The target is a Rieske (2Fe-2S) protein from Diaphorobacter.

Target sequence: MSDASTCPLSSLPSSSPSSPSSCLRAGRAADLAPGGRKLVFREGAEAILVMNIDGRFYALDNSCPHAGASIASGSCEGHSLSCPAHGLTFDVRSGQCTASPNLRIRTHDAQVTDGELIIRPNEP

Starting nanobody, numbered sequentially along the chain: QVQLQESGGGLVQAGGSLRLSCAASGRSISYFDMGWFRQAPGKEREFVAAISASGGGTKYVDSVKGRFTISRDNSKNTVYLEMNSLKPEDTAVYYCGASNFIGNYWDKERFYSYWGQGTQVTVSS

Here is the predicted structure of the unmutated complex.
């Protein structure tokens, strides 16, 4: 159980094949205004795209499952984020592609604690 | 993370030209909005120019519009600032910055998390 996480908020219960989840400090929540986006980089894994939509924060892998392209600059209407490479649209709340039930972007837990945005990655 | 290194500064006469380069390593600049800022002695660092991660948008401070051009070459992991018609008031240390905030943050220094060490530009009259 080599958990190098320094995040004070929690560790998730051990569950199938993953190590205990670590969390990521993603900066001050106030700096990411409604409509804003930022990338959170992590070692050995896809960057996480964090979005503020109407005051709520959503986090998902910055990789379109069709071809792996970045989705960070895609257009977003409501909760529907369109991949700029091929136009596939995903619901940022679930990661589900609207046109294909077999395509999904992994989403992550995003919470604000003491004004700081905390991301808890979901492992496969 | 990303490391940034500026080059191309120097001494030039008023009316002259310089091209600054900002070479990045560690990570592709395709993930970042990129910007140039400058700081004259005794003054705050000020925004000069920025270019979006996609390369489709640019912004300039009014005092350099029409004289400076920012560009990026993702294949060389490099951002450029072409400076023409230089004036003595352009004298400063020029810094390259990278922001992991996407869109809407281009001219605000506090949203740039990665910076180079700077390159001196001196414009003599």
């Amino acid at each position: 159980m080599s958990d190098a996480s320094t995040c004070p908020l929690s560790s998730l219960p051990s569950s199938s094949p993953s190590s205990p989840s670590s969390c990521l400090r993603a900066g001050r929540a106030a700096d990411l205004a409604p409509g804003g986006r930022k990338l959170v980089f992590r070692e050995g894994a896809e960057a996480i795209l964090v979005m503020n939509i109407d005051g709520r924060f959503y986090a998902l892998d910055n990789s379109c499952p069709h071809a792996g392209a970045s989705i960070a600059s895609g257009s977003c209407e409501g909760h529907s984020l369109s991949c700029p490479a091929h136009g596939l649209t995903f619901d940022v709340r679930s990661g589900q592609c609207t046109a294909s039930p077999n395509l999904r972007i992994r989403t992550h837990d995003a919470q604000v604690t003491d004004g700081e945005l905390i991301i808890r990655p979901n492992e496969p | 993370q990303v490391q940034l290194q500026e080059s191309g500064g120097g001494l030039v006469q008023a009316g002259g030209s310089l091209r600054l380069s900002c070479a990045a390593s560690g990570r592709s600049i395709s993930y970042f909005d990129m910007g140039w800022f400058r700081q004259a002695p005794g003054k705050e660092r000020e925004f000069v120019a920025a270019i979006s991660a996609s390369g489709g948008g640019t912004k300039y401070v009014d005092s350099v519009k029409g004289r400076f051009t920012i560009s990026r070459d993702n294949s060389k992991n490099t951002v450029y600032l072409e400076m023409n018609s230089l004036k003595p008031e352009d004298t400063a240390v020029y810094y390259c910055g990278a922001s992991n905030f996407i869109g809407n943050y281009w001219d605000k220094e506090r949203f740039y998390s990665y910076w180079g060490q700077g390159t001196q530009v001196t414009v003599s009259s």

All structures and binding effects described here are computed predictions, and none is an experimental finding.

The first round makes the mutation F101Q in the binder's CDR3. Grafting it onto the starting design loosens the predicted grip on the target. F101 lies against target D31, L32 and K38, whereas glutamine hydrogen-bonds to the backbone of D31 and keeps only the packing with L32. A new polar bond apparently does not repay the loss of a broad aromatic surface. The starting sequence remains the working design.

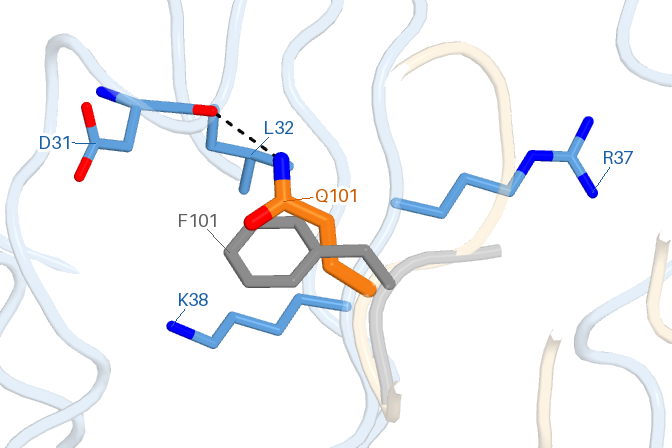
F101Q beside target D31, L32, R37 and K38, with the old side chain in gray, the new one in orange and the target's residues in blue. Only one of the repeated predictions is pictured each time, with dashes for its possible hydrogen bonds; the text goes by what most predictions agree on, which may be fewer bonds.

The second round tries R27I in CDR1. The modelled interaction loses a great deal of strength against the working design. The binder's arginine rests on target F41, while isoleucine finds no lasting partner. The short, branched side chain probably cannot reach a ring that the long, flexible arginine can, and R27 stays.

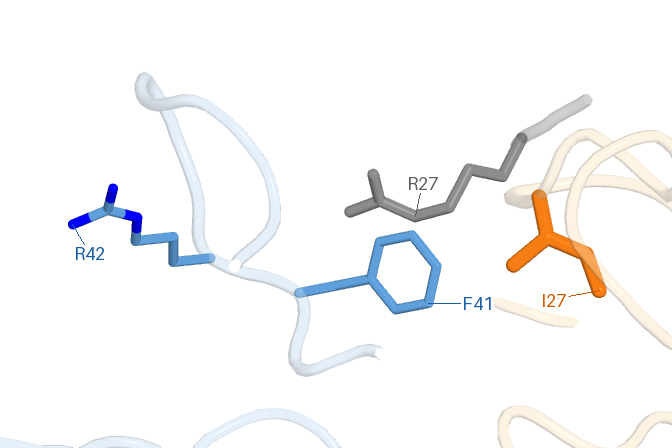
R27I shown with target F41 and R42.

Under Y31M, also in CDR1, predicted binding is essentially preserved. Methionine sits against target L39 and F41 just as tyrosine does, which suggests that this position needs hydrophobic bulk more than it needs a ring or a hydroxyl. With no clear gain, the working design keeps Y31.

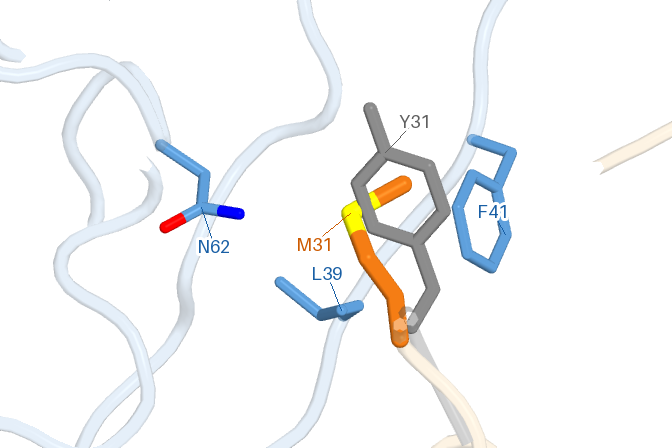
Y31M shown with target L39, F41 and N62.

Grafting F101W onto the working design improves its predicted grip. Tryptophan meets the same target residues as phenylalanine: D31, L32 and K38. Its larger ring system plausibly covers more of the leucine and of the hydrocarbon stretch of the lysine, improving the fit without adding a partner. W101 is carried forward.

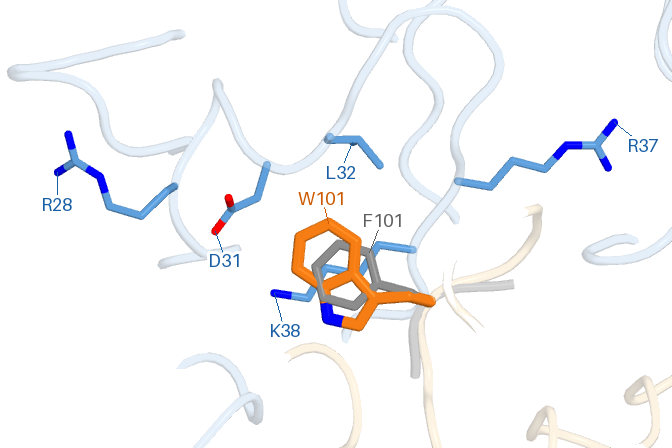
F101W among target R28, D31, L32, R37 and K38.

The fifth round moves to CDR2 with G57S. The computed interaction keeps about the strength of the working design. Neither glycine nor serine is in sustained contact with the target, so the small added side chain seems to have nothing there to engage or obstruct. The mutation is not kept.

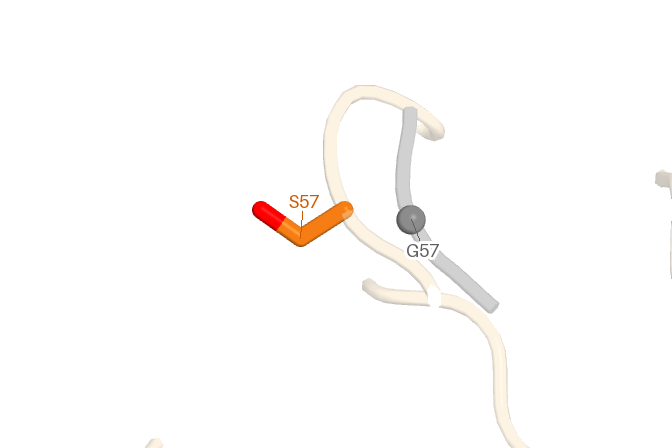
G57S, with no target residue near enough to be drawn.

Under D33E in CDR1, predicted binding is improved. The mutation retains the negative charge and lengthens the side chain by one methylene group. Neither residue holds a steady contact with the target, so the contacts do not explain the gain. E33 joins W101 in the working design.

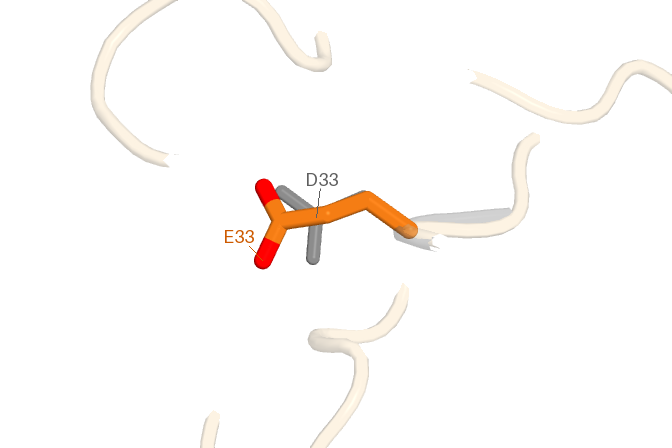
D33E, with no target residue within drawing range.

Introducing S54D into CDR2 leaves the expected grip about unchanged. Serine only grazes target S73, and aspartate settles against it more fully. The closer contact may be too small to matter, or it may be offset by the cost of partly shielding a carboxylate from water. S54 is retained.

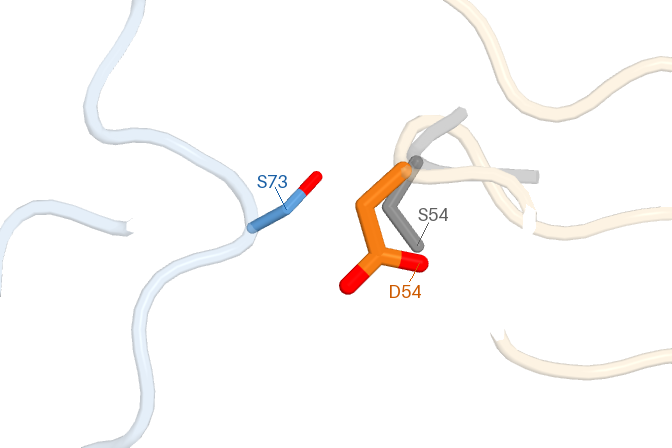
S54D next to target S73.

The eighth round tests N100E in CDR3. The variant's modelled interaction is about as strong as that of the working design. Glutamate gives up the hydrogen bond from the asparagine side chain to the backbone of target L39, and instead lies along K38 and L39. The main-chain hydrogen bond between position 100 and L39 survives. The trade appears roughly even, and N100 stays.

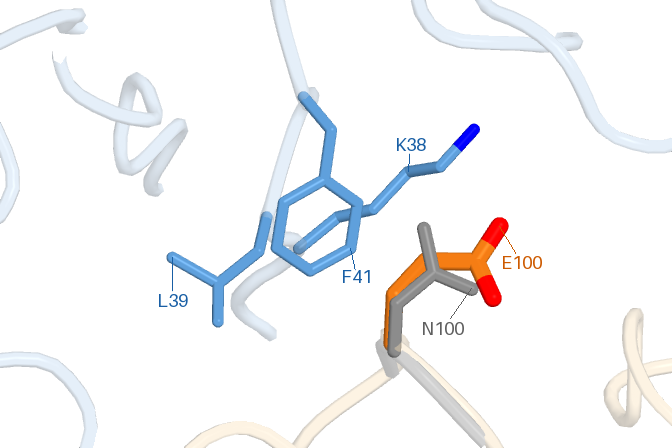
N100E alongside target K38, L39 and F41.

Under R27F, predicted binding is severely impaired. Phenylalanine fails to keep the arginine's contact with target F41, and the binder's Y31 also loses its hold on L39 and F41. An aromatic ring thus fares as badly here as isoleucine did. Arginine may both reach F41 and help hold CDR1 in position, and it remains in the working design.

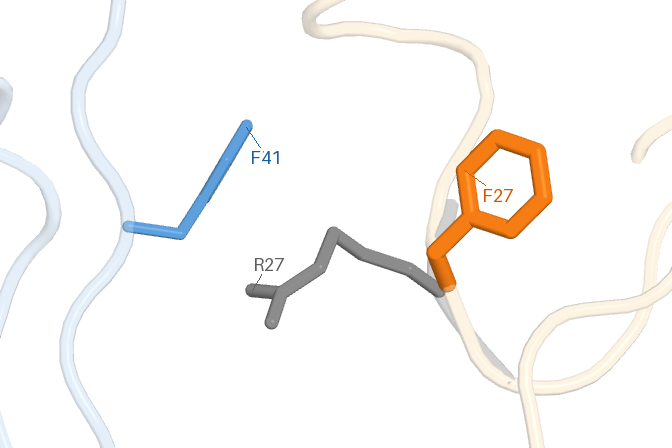
R27F shown with target F41.

Placing I102V in CDR3 loosens the computed grip sharply. Valine keeps both the main-chain hydrogen bond and the packing with target R37, but loses the contact that isoleucine makes with A72. Because the two side chains differ by a single carbon, the result suggests a close fit that depends on the full reach of isoleucine. I102 is kept.

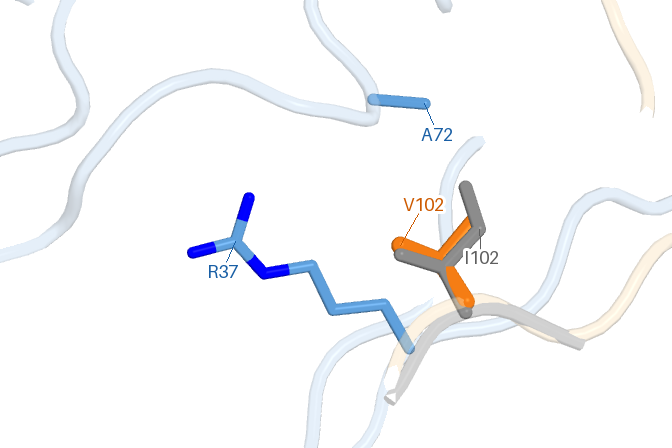
I102V shown with target R37 and A72.

The eleventh round makes F32Y in CDR1. The predicted interaction holds at about the strength of the working design. Both rings lean on target F41, and the added hydroxyl picks up no new target contact. It seems to be tolerated without being useful, so F32 remains.

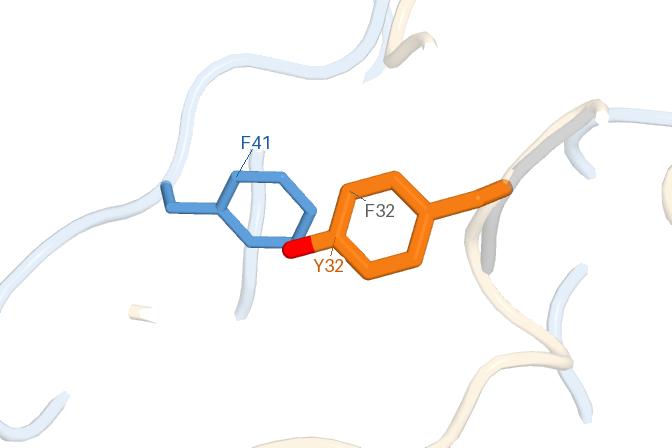
F32Y beside target F41.

Under W101F, which restores the original ring with E33 now present, modelled binding is impaired. Phenylalanine still touches target D31, L32 and K38. Elsewhere in the binder, N100 gains packing against target L39, but Y105 loses a hydrogen bond that it makes to the backbone of target D31 in the working design. The result agrees with the fourth round and suggests that tryptophan also helps seat the surrounding loop. W101 stays.

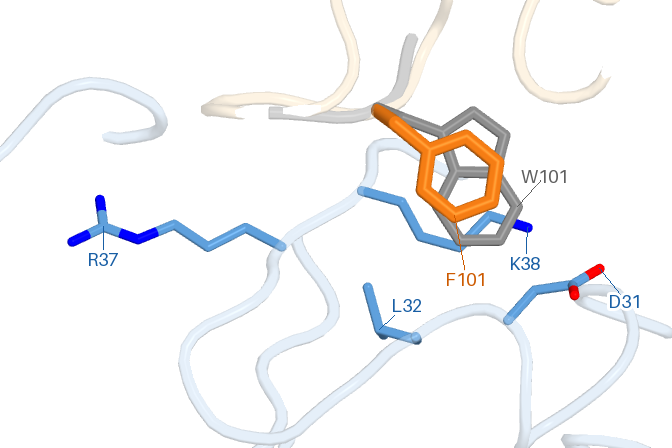
W101F among target D31, L32, R37 and K38.

Grafting Y105K onto CDR3 greatly loosens the predicted grip. Tyrosine hydrogen-bonds to the backbone of target D31 and A33 and lies over G36, whereas lysine merely brushes D31. A positive charge near an aspartate might look attractive, but no salt bridge appears. The site seems to prefer a rigid ring that presents a hydroxyl to the target's main chain, and Y105 is retained.

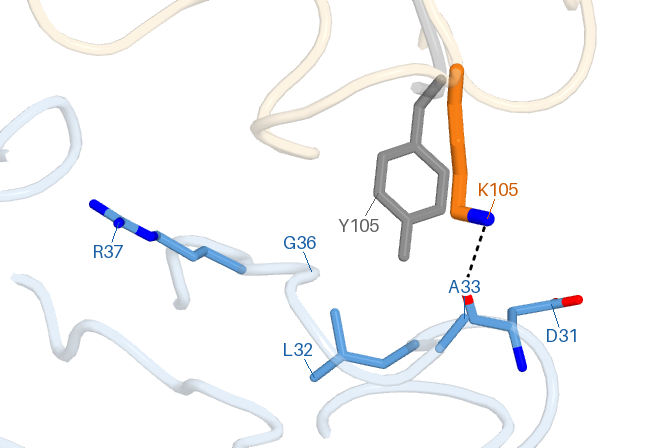
Y105K shown with target D31, L32, A33, G36 and R37.

The fourteenth round tries Y114Q, also in CDR3. The computed interaction keeps roughly the same strength. Tyrosine makes only glancing contact with target F41, and glutamine makes none that persists. Position 114 appears to lie at the rim of the interface, with little to lose. The working design is unchanged.

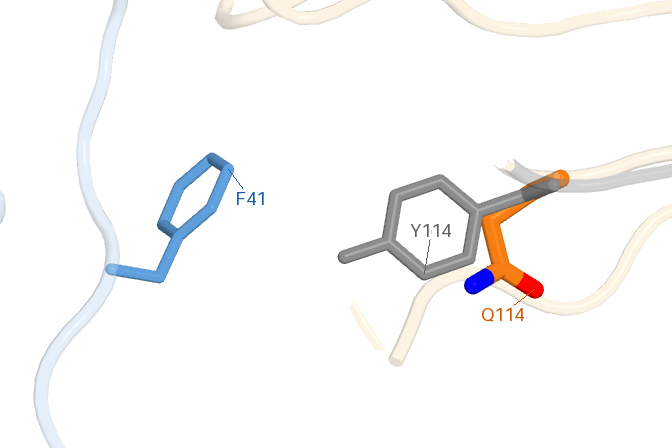
Y114Q shown with target F41.

Under A53L in CDR2, predicted binding is improved. Alanine has no stable contact with the target, but leucine reaches S73. CDR3 gains contacts as well, with N100 now against target F41 and I102 against L39. The larger side chain may fill a gap and settle the binder more closely on the surface, although the direct and indirect effects cannot be separated. L53 is carried forward.

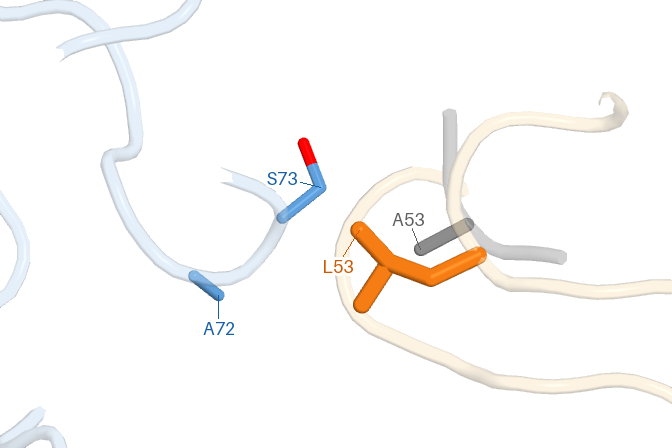
A53L beside target A72 and S73.

The sixteenth round applies Y105K to the working design that now carries L53. The modelled interaction loses strength, though less drastically than in the thirteenth round. Lysine again only skims target D31, giving up the tyrosine's hydrogen bonds to the backbone of D31 and A33 and its packing with L32 and G36. The binder's L53 gains a contact with target A72, which may soften the loss. Y105 stays.

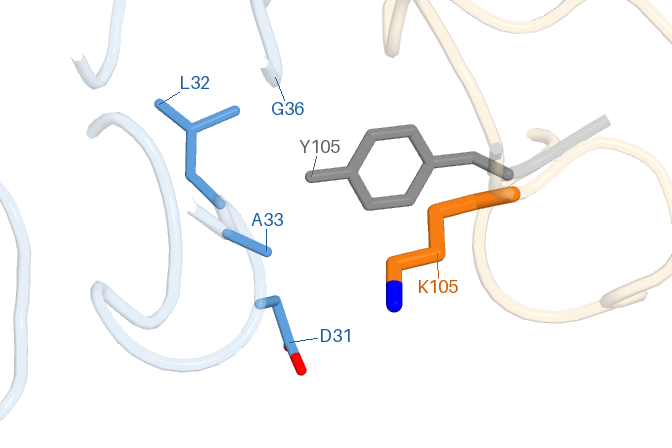
Y105K shown with target D31, L32, A33 and G36.

The best design overall carries D33E, A53L and F101W. It is predicted to bind far better than the starting nanobody, and its interface is modelled with confidence.

Final sequence: QVQLQESGGGLVQAGGSLRLSCAASGRSISYFEMGWFRQAPGKEREFVAAISLSGGGTKYVDSVKGRFTISRDNSKNTVYLEMNSLKPEDTAVYYCGASNWIGNYWDKERFYSYWGQGTQVTVSS

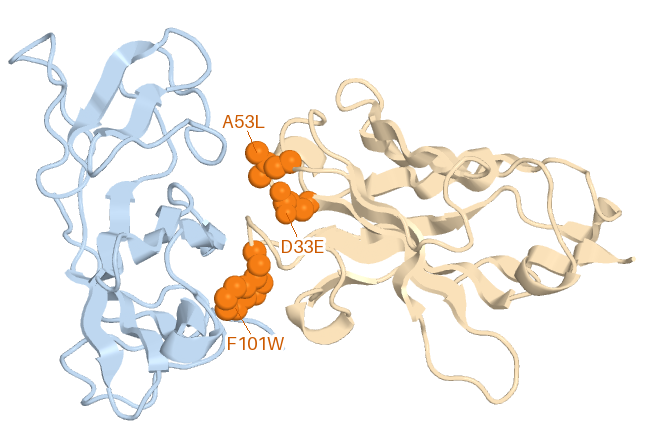
The whole final complex, with the target in pale blue, the binder in pale orange and the side chains changed by D33E, A53L and F101W as orange spheres.

The predictions favor a binder whose CDR3 pairs with the target strand running from G36 to K38 and L39, through main-chain hydrogen bonds from binder N100 to target L39 and from binder I102 to target R37. Around this pairing, side-chain size and shape appear decisive. Position 101 does best with a large aromatic over target D31, L32 and K38, with tryptophan ahead of phenylalanine and phenylalanine ahead of glutamine. Position 102 favors the length of isoleucine, and position 105 a tyrosine that bonds to the backbone of target D31 and A33. The binder's R110 forms a salt bridge with D31 and its F111 rests against the same residue, though neither is tested by mutation.

In CDR1, the predictions favor arginine at 27, against target F41, while tyrosine or methionine at 31 and phenylalanine or tyrosine at 32 serve about equally well on the same hydrophobic patch. Glutamate is preferred to aspartate at 33 for reasons the contacts do not reveal, and in CDR2 leucine at 53 extends the interface to target S73. The mutations tried at 54, 57, 100 and 114 make little difference. The changes to avoid, each predicted to weaken binding, are isoleucine or phenylalanine at 27, glutamine or a smaller ring at 101, valine at 102 and lysine at 105.